# Mutating a Minibinder Against Thioredoxin

The target is thioredoxin from Entomospira.

Target sequence: MVKHLTKETFQAAIDEDKLTMVDFWAEWCGPCRMLGPVLDDIAKTMSDKVSVCKVNTDLEQELAMRYNISSIPCVIYFRKGEALRASLGFKPKENFVKEIDELLGK

Starting binder sequence: KRKLTEEEQLEYIKDEQELQAAIQAAFKAMMELLKEKGASEDDELFKFYRRKYEEFKKSMSELFDEFVEKYFNN

Structure prediction before any mutation:
């Protein structure tokens, strides 16, 4: 399940031991809306490997500023509170699967 | 009119994202300049440019949806 995070729930989500990918998006952003189904598929098929979350940057402007979000969509990977990698722009599922596997493997 | 291939669709999306980022950066730079000149969030010029940026975002979203409807496959 894709979780929608707010300022109040963000820290708990990224503090998990499990790899968490957070999609920073906005409703006005067409490519962001196209990424939604890709992330839904990842959340469905890779739930044992990664938690999938979203942050609406229009509603959570402080979070967007904290992570210097200047281009959306922007996916940031977290584990144990640390930002591990950012993936900029719309990408098909295969690109995210590769990034997830790299962050989990060796 | 022909539909775009998957490769053409991905390139269009990439180009749209680059344009969005460039315009957002320009708006942010303009707002920073206004703040350096002493404008506050209550300043009418600041409010004017913020309103224009919101209108622009809405227009970009509508154009993207129209383009996808016309040229992307279902």
């Amino acid at each position: 399940m894709v979780k929608h995070l707010t300022k109040e729930t963000f820290q708990a989500a990224i503090d998990e031991d499990k790899l968490t990918m957070v999609d920073f998006w906005a409703e006005w952003c067409g490519p962001c809306r196209m990424l939604g189904p890709v992330l839904d598929d990842i959340a469905k098929t890779m739930s044992d490997k990664v938690s999938v979350c979203k942050v609406n940057t229009d509603l959570e402007q402080e979070l967007a500023m904290r992570y210097n979000i200047s281009s959306i969509p922007c996916v940031i990977y977290f584990r144990k509170g640390e930002a591990l990698r950012a993936s900029l722009g719309f990408k098909p599922k295969e690109n995210f699967v590769k990034e997830i596997d790299e962050l989990l493997g060796k | 009119k022909r539909k775009l291939t998957e490769e053409e669709q991905l390139e269009y999306i990439k180009d749209e994202q680059e344009l969005q980022a460039a315009i957002q950066a320009a708006f942010k730079a303009m707002m920073e300049l206004l703040k350096e000149k002493g404008a506050s969030e209550d300043d009418e010029l600041f409010k004017f440019y913020r309103r224009k940026y919101e209108e622009f975002k809405k227009s970009m979203s509508e154009l993207f949806d129209e383009f996808v409807e016309k040229y992307f496959n279902n």

All structures and binding effects described here are model predictions, and experiments might show something different.

## 1. Mutant Q17I

Problem: Gln17, in the binder's first helix, lies against the target's Pro31, Pro73, Gly89 and Phe90 and hydrogen bonds to the Phe90 backbone. What happens with isoleucine there?

Solution: Computed binding goes down sharply, and the starting design remains the parent. No reliable binding mode emerges, probably because the isoleucine side chain cannot make that hydrogen bond.

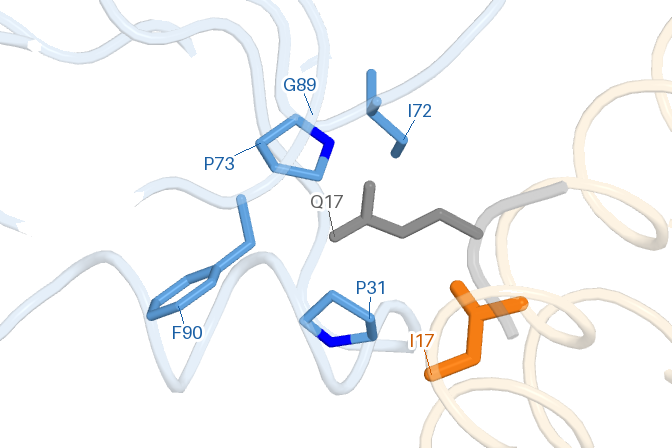
Q17I overlaid on the parent's pose, with the old side chain gray, the new one orange, and target residues Pro31, Ile72, Pro73, Gly89 and Phe90 blue. Each close-up shows one of several predicted models, with close polar atoms joined by dashes; the discussion ignores those that don't recur across predictions.

## 2. Mutant F72V

Problem: Phe72, in a binder loop, rests on the target's Met34. How does valine compare?

Solution: The mutation is expected to hurt and is dropped. Val72 makes no lasting contact with the target, which suggests it is too short to cover Met34.

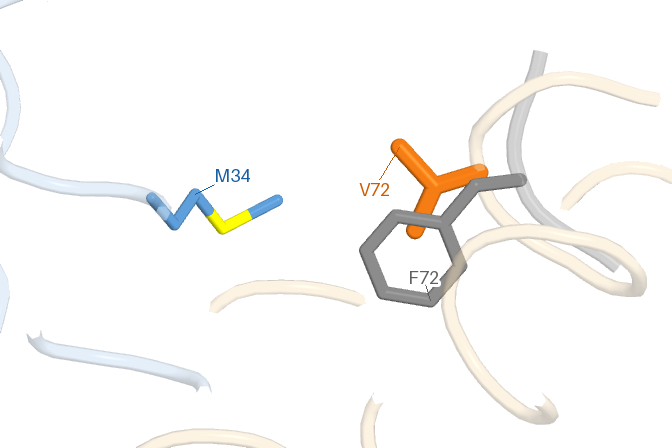
F72V beside the target's Met34.

## 3. Mutant S61D

Problem: Ser61, in the binder's second helix, touches the target's Trp28 and hydrogen bonds to its Arg33. What does aspartate do here?

Solution: This mutant is expected to be a much weaker binder, so the parent stays. Its placement on the target is uncertain. Although aspartate could pair with arginine, a larger, charged group may fit poorly against Trp28.

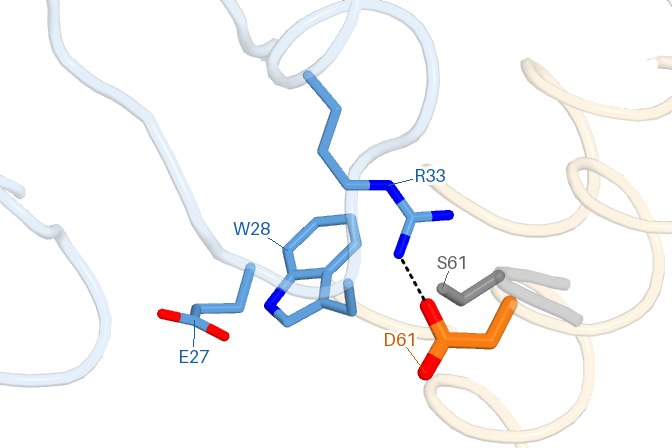
S61D with the target's Glu27, Trp28 and Arg33.

## 4. Mutant F56A

Problem: Phe56, in the binder's second helix, has no consistent contact with the target. What follows from trimming it to alanine?

Solution: The mutant badly underperforms in silico and is set aside. It has no well-defined position on the target. Interface contacts do not explain this, though the ring may support the binder's own fold.

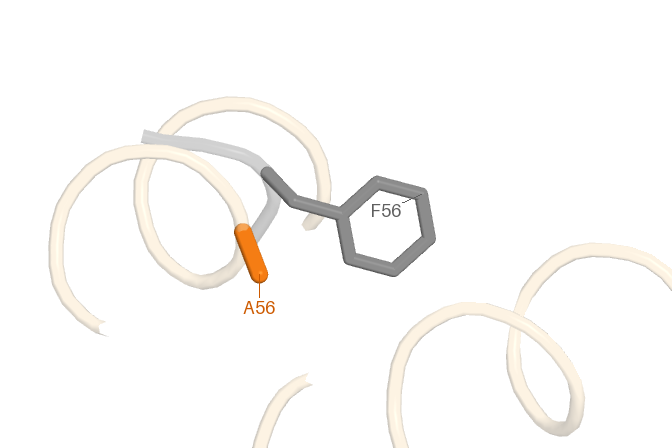
F56A, with no target residue near enough to show.

## 5. Mutant Q20M

Problem: Gln20, in the binder's first helix, leans on the target's Trp28. How does methionine fare?

Solution: Computed binding is essentially unchanged, and the parent is kept. Met20 also meets Trp28, so a flexible side chain of similar length seems to serve equally well.

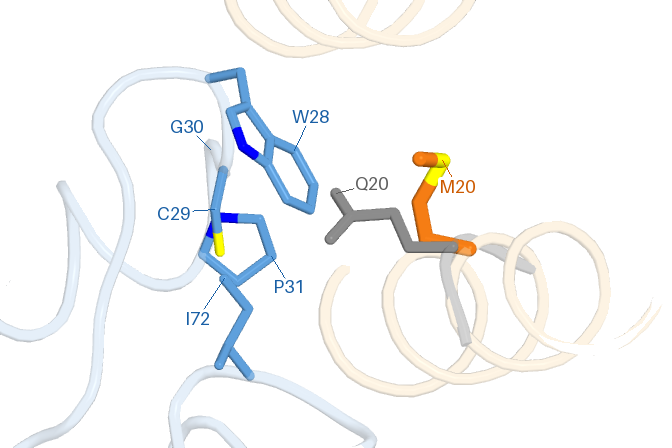
Q20M with the target's Trp28, Cys29, Gly30, Pro31 and Ile72.

## 6. Mutant Q24N

Problem: Gln24, in the binder's first helix, only grazes the target's Ser70. What is the effect of asparagine, one carbon shorter?

Solution: The mutation is expected to hurt greatly and is not retained. No convincing complex is predicted. So faint a contact hardly explains the loss, but asparagine's shorter reach and poorer fit in helices may contribute.

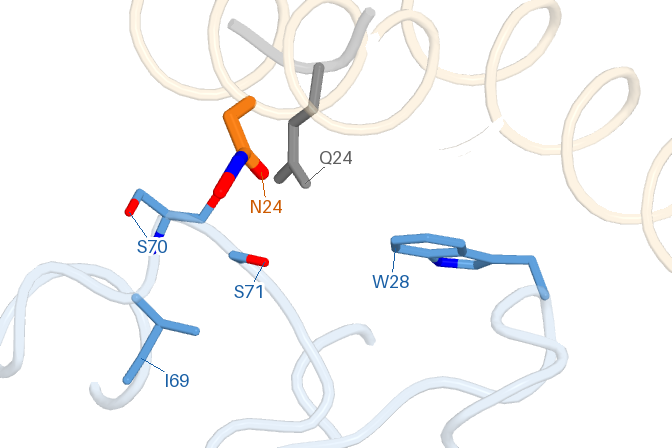
Q24N near the target's Trp28, Ile69, Ser70 and Ser71.

## 7. Mutant E16L

Problem: Glu16, in the binder's first helix, sits against the target's Pro31. What happens when hydrophobic leucine takes its place?

Solution: Computed binding goes down steeply, so Glu16 stays. The mutant cannot be placed with confidence. Glutamate's charge or slender shape may matter, although the Pro31 contact alone does not show why.

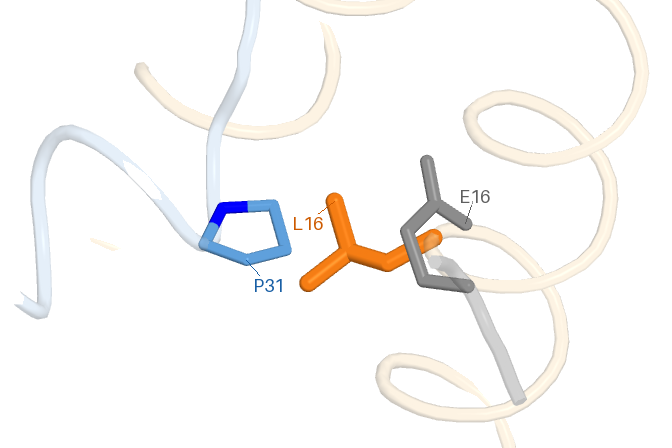
E16L next to the target's Pro31.

## 8. Mutant K57W

Problem: Lys57, in the binder's second helix, lies along the target's Trp28. How does tryptophan do in this position?

Solution: The mutant is expected to be a weaker binder and is left behind. Its binding mode is unresolved. A flexible lysine may settle beside Trp28 more easily than a bulky ring, and its charge may suit the target's nearby Asp58.

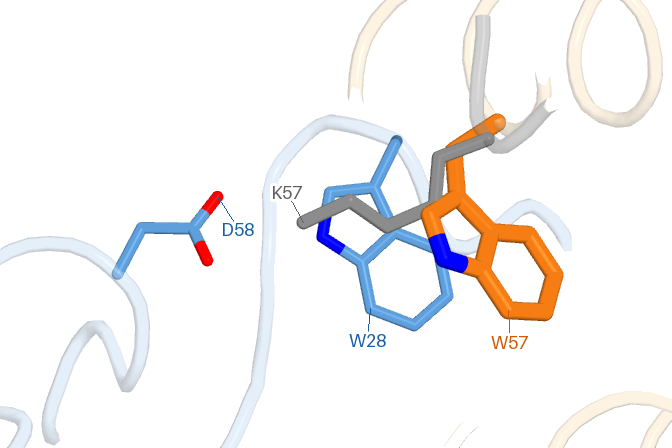
K57W with the target's Trp28 and Asp58.

## 9. Mutant Q17E

Problem: The binder's Gln17 contacts the target's Pro31, Pro73, Gly89 and Phe90, with a hydrogen bond to the Phe90 backbone. What comes of exchanging its amide for a carboxylate?

Solution: Computed binding goes up substantially, and Q17E becomes the parent. Glu17 keeps the hydrogen bond and the contacts with Pro31, Pro73 and Gly89, though it no longer packs against Phe90. Glutamate has nearly the shape of glutamine, and its charged oxygens probably accept a stronger hydrogen bond from the backbone NH.

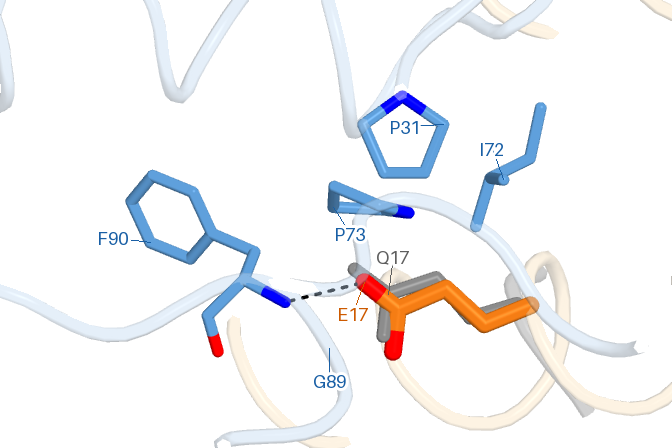
Q17E among the target's Pro31, Ile72, Pro73, Gly89 and Phe90.

## 10. Mutant E16Y

Problem: In the parent carrying Q17E, the binder's Glu16 still touches the target's Pro31. What does tyrosine do there?

Solution: In silico, the mutant underperforms by a wide margin and is discarded. It finds no clear seat on the target. Aromatic rings often stack well on proline, but this result and E16L together suggest a preference for a charged, flexible side chain.

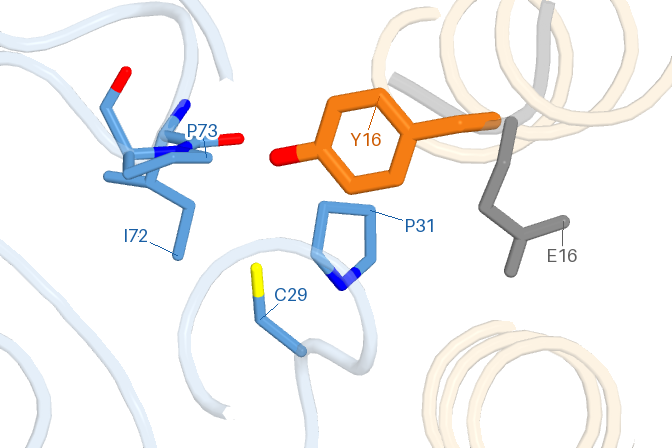
E16Y overlaid on the parent's pose, with the target's Cys29, Pro31, Ile72 and Pro73.

## 11. Mutant I13W

Problem: Ile13, in the binder's first helix, nestles among the target's Pro31, Met34 and Phe90. How does this hydrophobic patch respond to tryptophan?

Solution: A far weaker binder is expected, and the parent stands. The arrangement of the complex becomes uncertain, perhaps because the large ring crowds a space that isoleucine already fills.

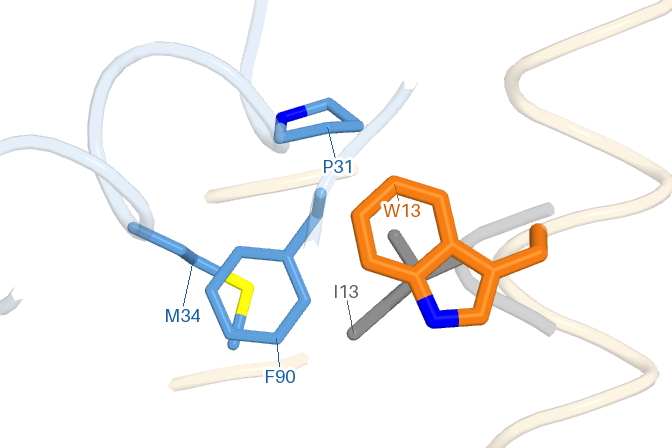
I13W superimposed on the parent's pose, with the target's Pro31, Met34 and Phe90.

## 12. Mutant E17A

Problem: The binder's Glu17 meets the target's Pro31, Pro73 and Gly89 and hydrogen bonds to its Phe90 backbone. What changes with alanine?

Solution: Computed binding goes down a long way, so Glu17 is kept. Ala17 touches only Pro31. Elsewhere, the binder's Gln24 replaces its Gln20 against the target's Trp28, and the binder's Val68 replaces its Phe72 against the target's Met34. Losing the hydrogen-bonded anchor apparently lets the binder shift.

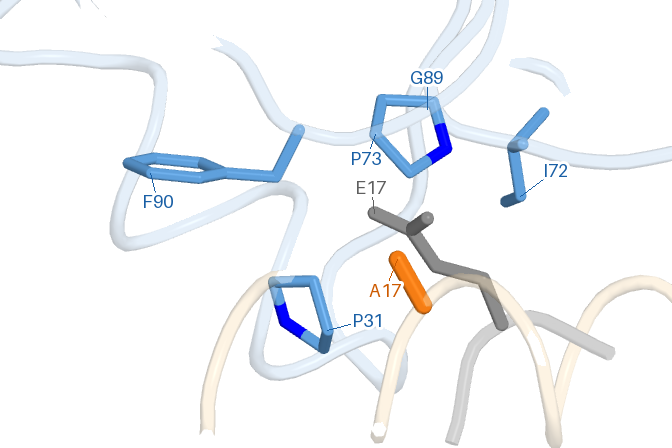
E17A with the target's Pro31, Ile72, Pro73, Gly89 and Phe90.

## 13. Mutant Q20D

Problem: In the current parent, the binder's Gln20 touches the target's Trp28 and Cys29. How does aspartate compare?

Solution: The change is expected to hurt severely and is not carried forward. No dependable pose results. Aspartate may be too short to keep these contacts, and it would bring a charge to a largely nonpolar surface.

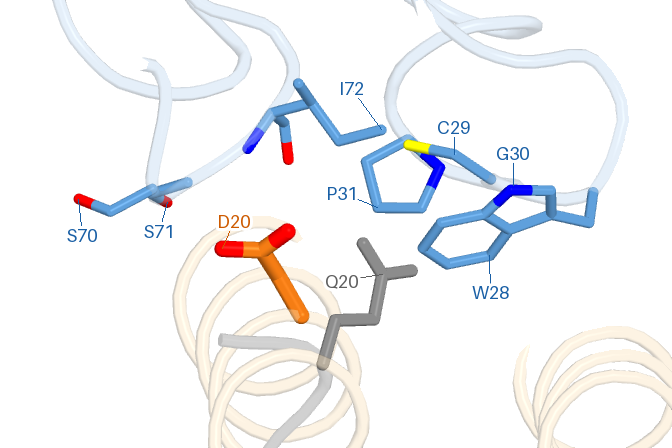
Q20D overlaid on the parent's pose, with target residues including Trp28, Cys29, Pro31 and Ile72.

## 14. Mutant Q20M with Q17E

Problem: With Glu17 now in the binder, what happens when methionine replaces its Gln20, which lies against the target's Trp28 and Cys29?

Solution: Mutant and parent perform about equally in silico, and Gln20 stays. Met20 keeps both contacts and also reaches the target's Pro31. An added contact evidently need not raise computed binding, and length may count for more than hydrophobicity here.

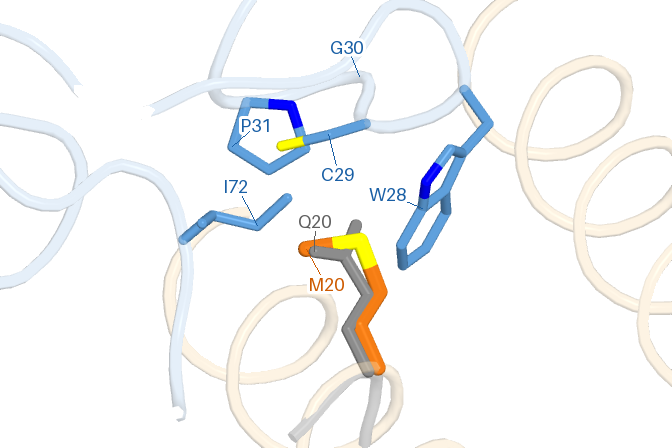
Q20M beside the target's Trp28, Cys29, Gly30, Pro31 and Ile72.

## 15. Mutant I13L

Problem: The binder's Ile13 contacts the target's Pro31, Met34 and Phe90. What is the effect of its isomer, leucine?

Solution: Computed binding goes down markedly, leaving the parent in place. The mutant has no trustworthy docked position. Since size and hydrophobicity hardly change, the patch probably favors isoleucine's particular shape, a reading that also fits I13W.

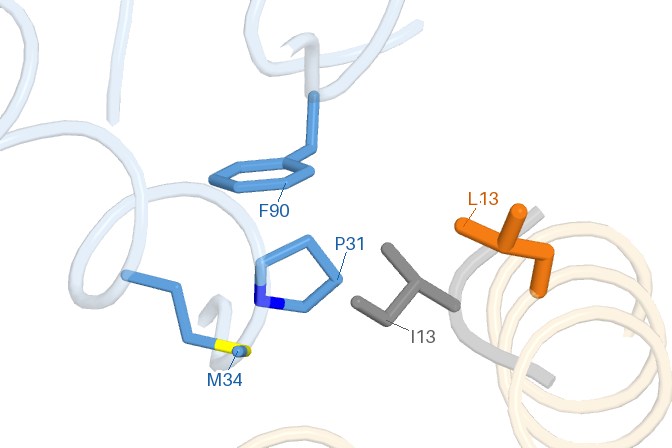
I13L superimposed on the parent's pose, with the target's Pro31, Met34 and Phe90.

## 16. Mutant Q24M

Problem: The binder's Gln24 just brushes the target's Ser70. What does methionine do in its place?

Solution: The mutation is expected to help, and it joins Q17E in the new parent. Met24 lies against the target's Trp28, while the binder's Gln20 gains a hydrogen bond to the backbone of the target's Ile72. A long, nonpolar side chain likely suits the tryptophan ring better than glutamine or the shorter asparagine does.

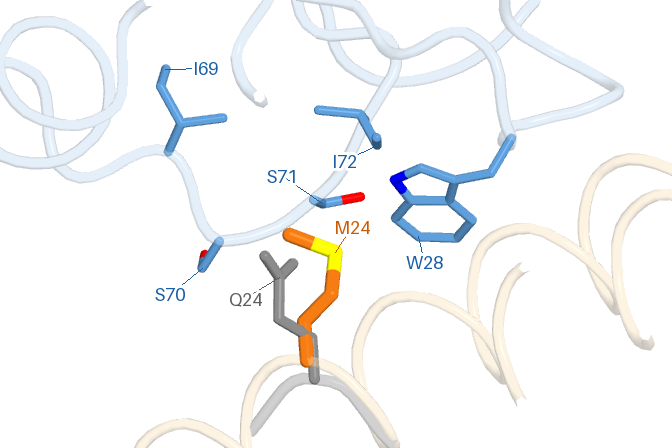
Q24M with the target's Trp28, Ile69, Ser70, Ser71 and Ile72.

## 17. Mutant F64L

Problem: Phe64, in the binder's second helix, covers the target's Gly30, Pro31 and Met34. How does leucine fare?

Solution: This mutant is expected to be a much weaker binder, so Phe64 is retained. No clear binding geometry is found. A broad, flat ring probably covers the glycine and proline in a way that leucine cannot.

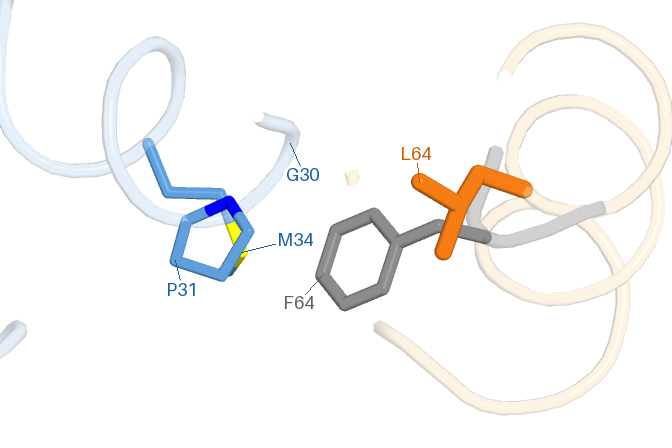
F64L overlaid on the parent's pose, with the target's Gly30, Pro31 and Met34.

## What this target wants from a binder

The best design carries Q17E and Q24M. It far outperforms the starting binder in silico, and its interface is predicted with confidence.

Final binder sequence: KRKLTEEEQLEYIKDEEELQAAIMAAFKAMMELLKEKGASEDDELFKFYRRKYEEFKKSMSELFDEFVEKYFNN

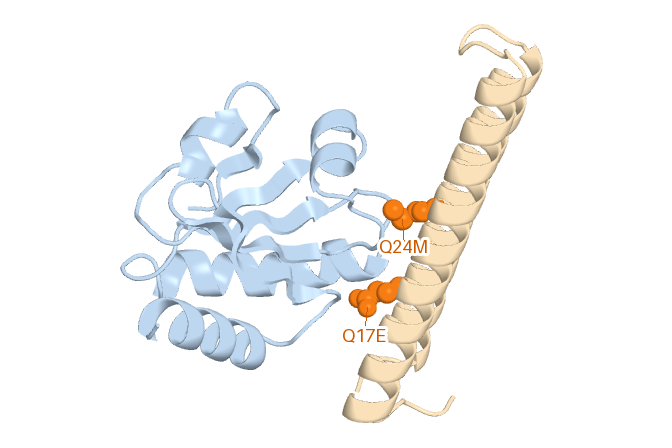
The final complex, with the target pale blue, the binder pale orange, and the Q17E and Q24M side chains as orange spheres.

In the binder's first helix, the predictions favor a hydrogen bond acceptor at position 17 that reaches the target's Phe90 backbone, with glutamate well ahead of glutamine. They also favor long, uncharged side chains against the target's Trp28: methionine at binder position 24, and glutamine or methionine at 20. Those two were compared only before Gln20 gained its bond to the target's Ile72.

On the hydrophobic patch around the target's Pro31, Met34 and Phe90, the predictions favor keeping the binder's Ile13, Phe64 and Phe72, with Glu16 alongside. In the second helix they favor the binder's small, polar Ser61, which in the final design hydrogen bonds to the target's Arg33 and Trp28 backbone, and its flexible Lys57, which touches the target's Trp28 and forms a salt bridge with its Asp58. The binder's Leu10, Ala21 and Asp65 meet the target's Phe90, Ser71 and Arg33, respectively, but their importance is untested.

Among binder changes, the predictions argue against losing the hydrogen bond at 17, shortening 20 or 24, placing aspartate at 61, and putting bulky hydrophobic residues at 16 or 57. They also discourage reshaping Ile13 or shrinking the phenylalanines at 56, 64 and 72, even though Phe56 makes no lasting contact with the target.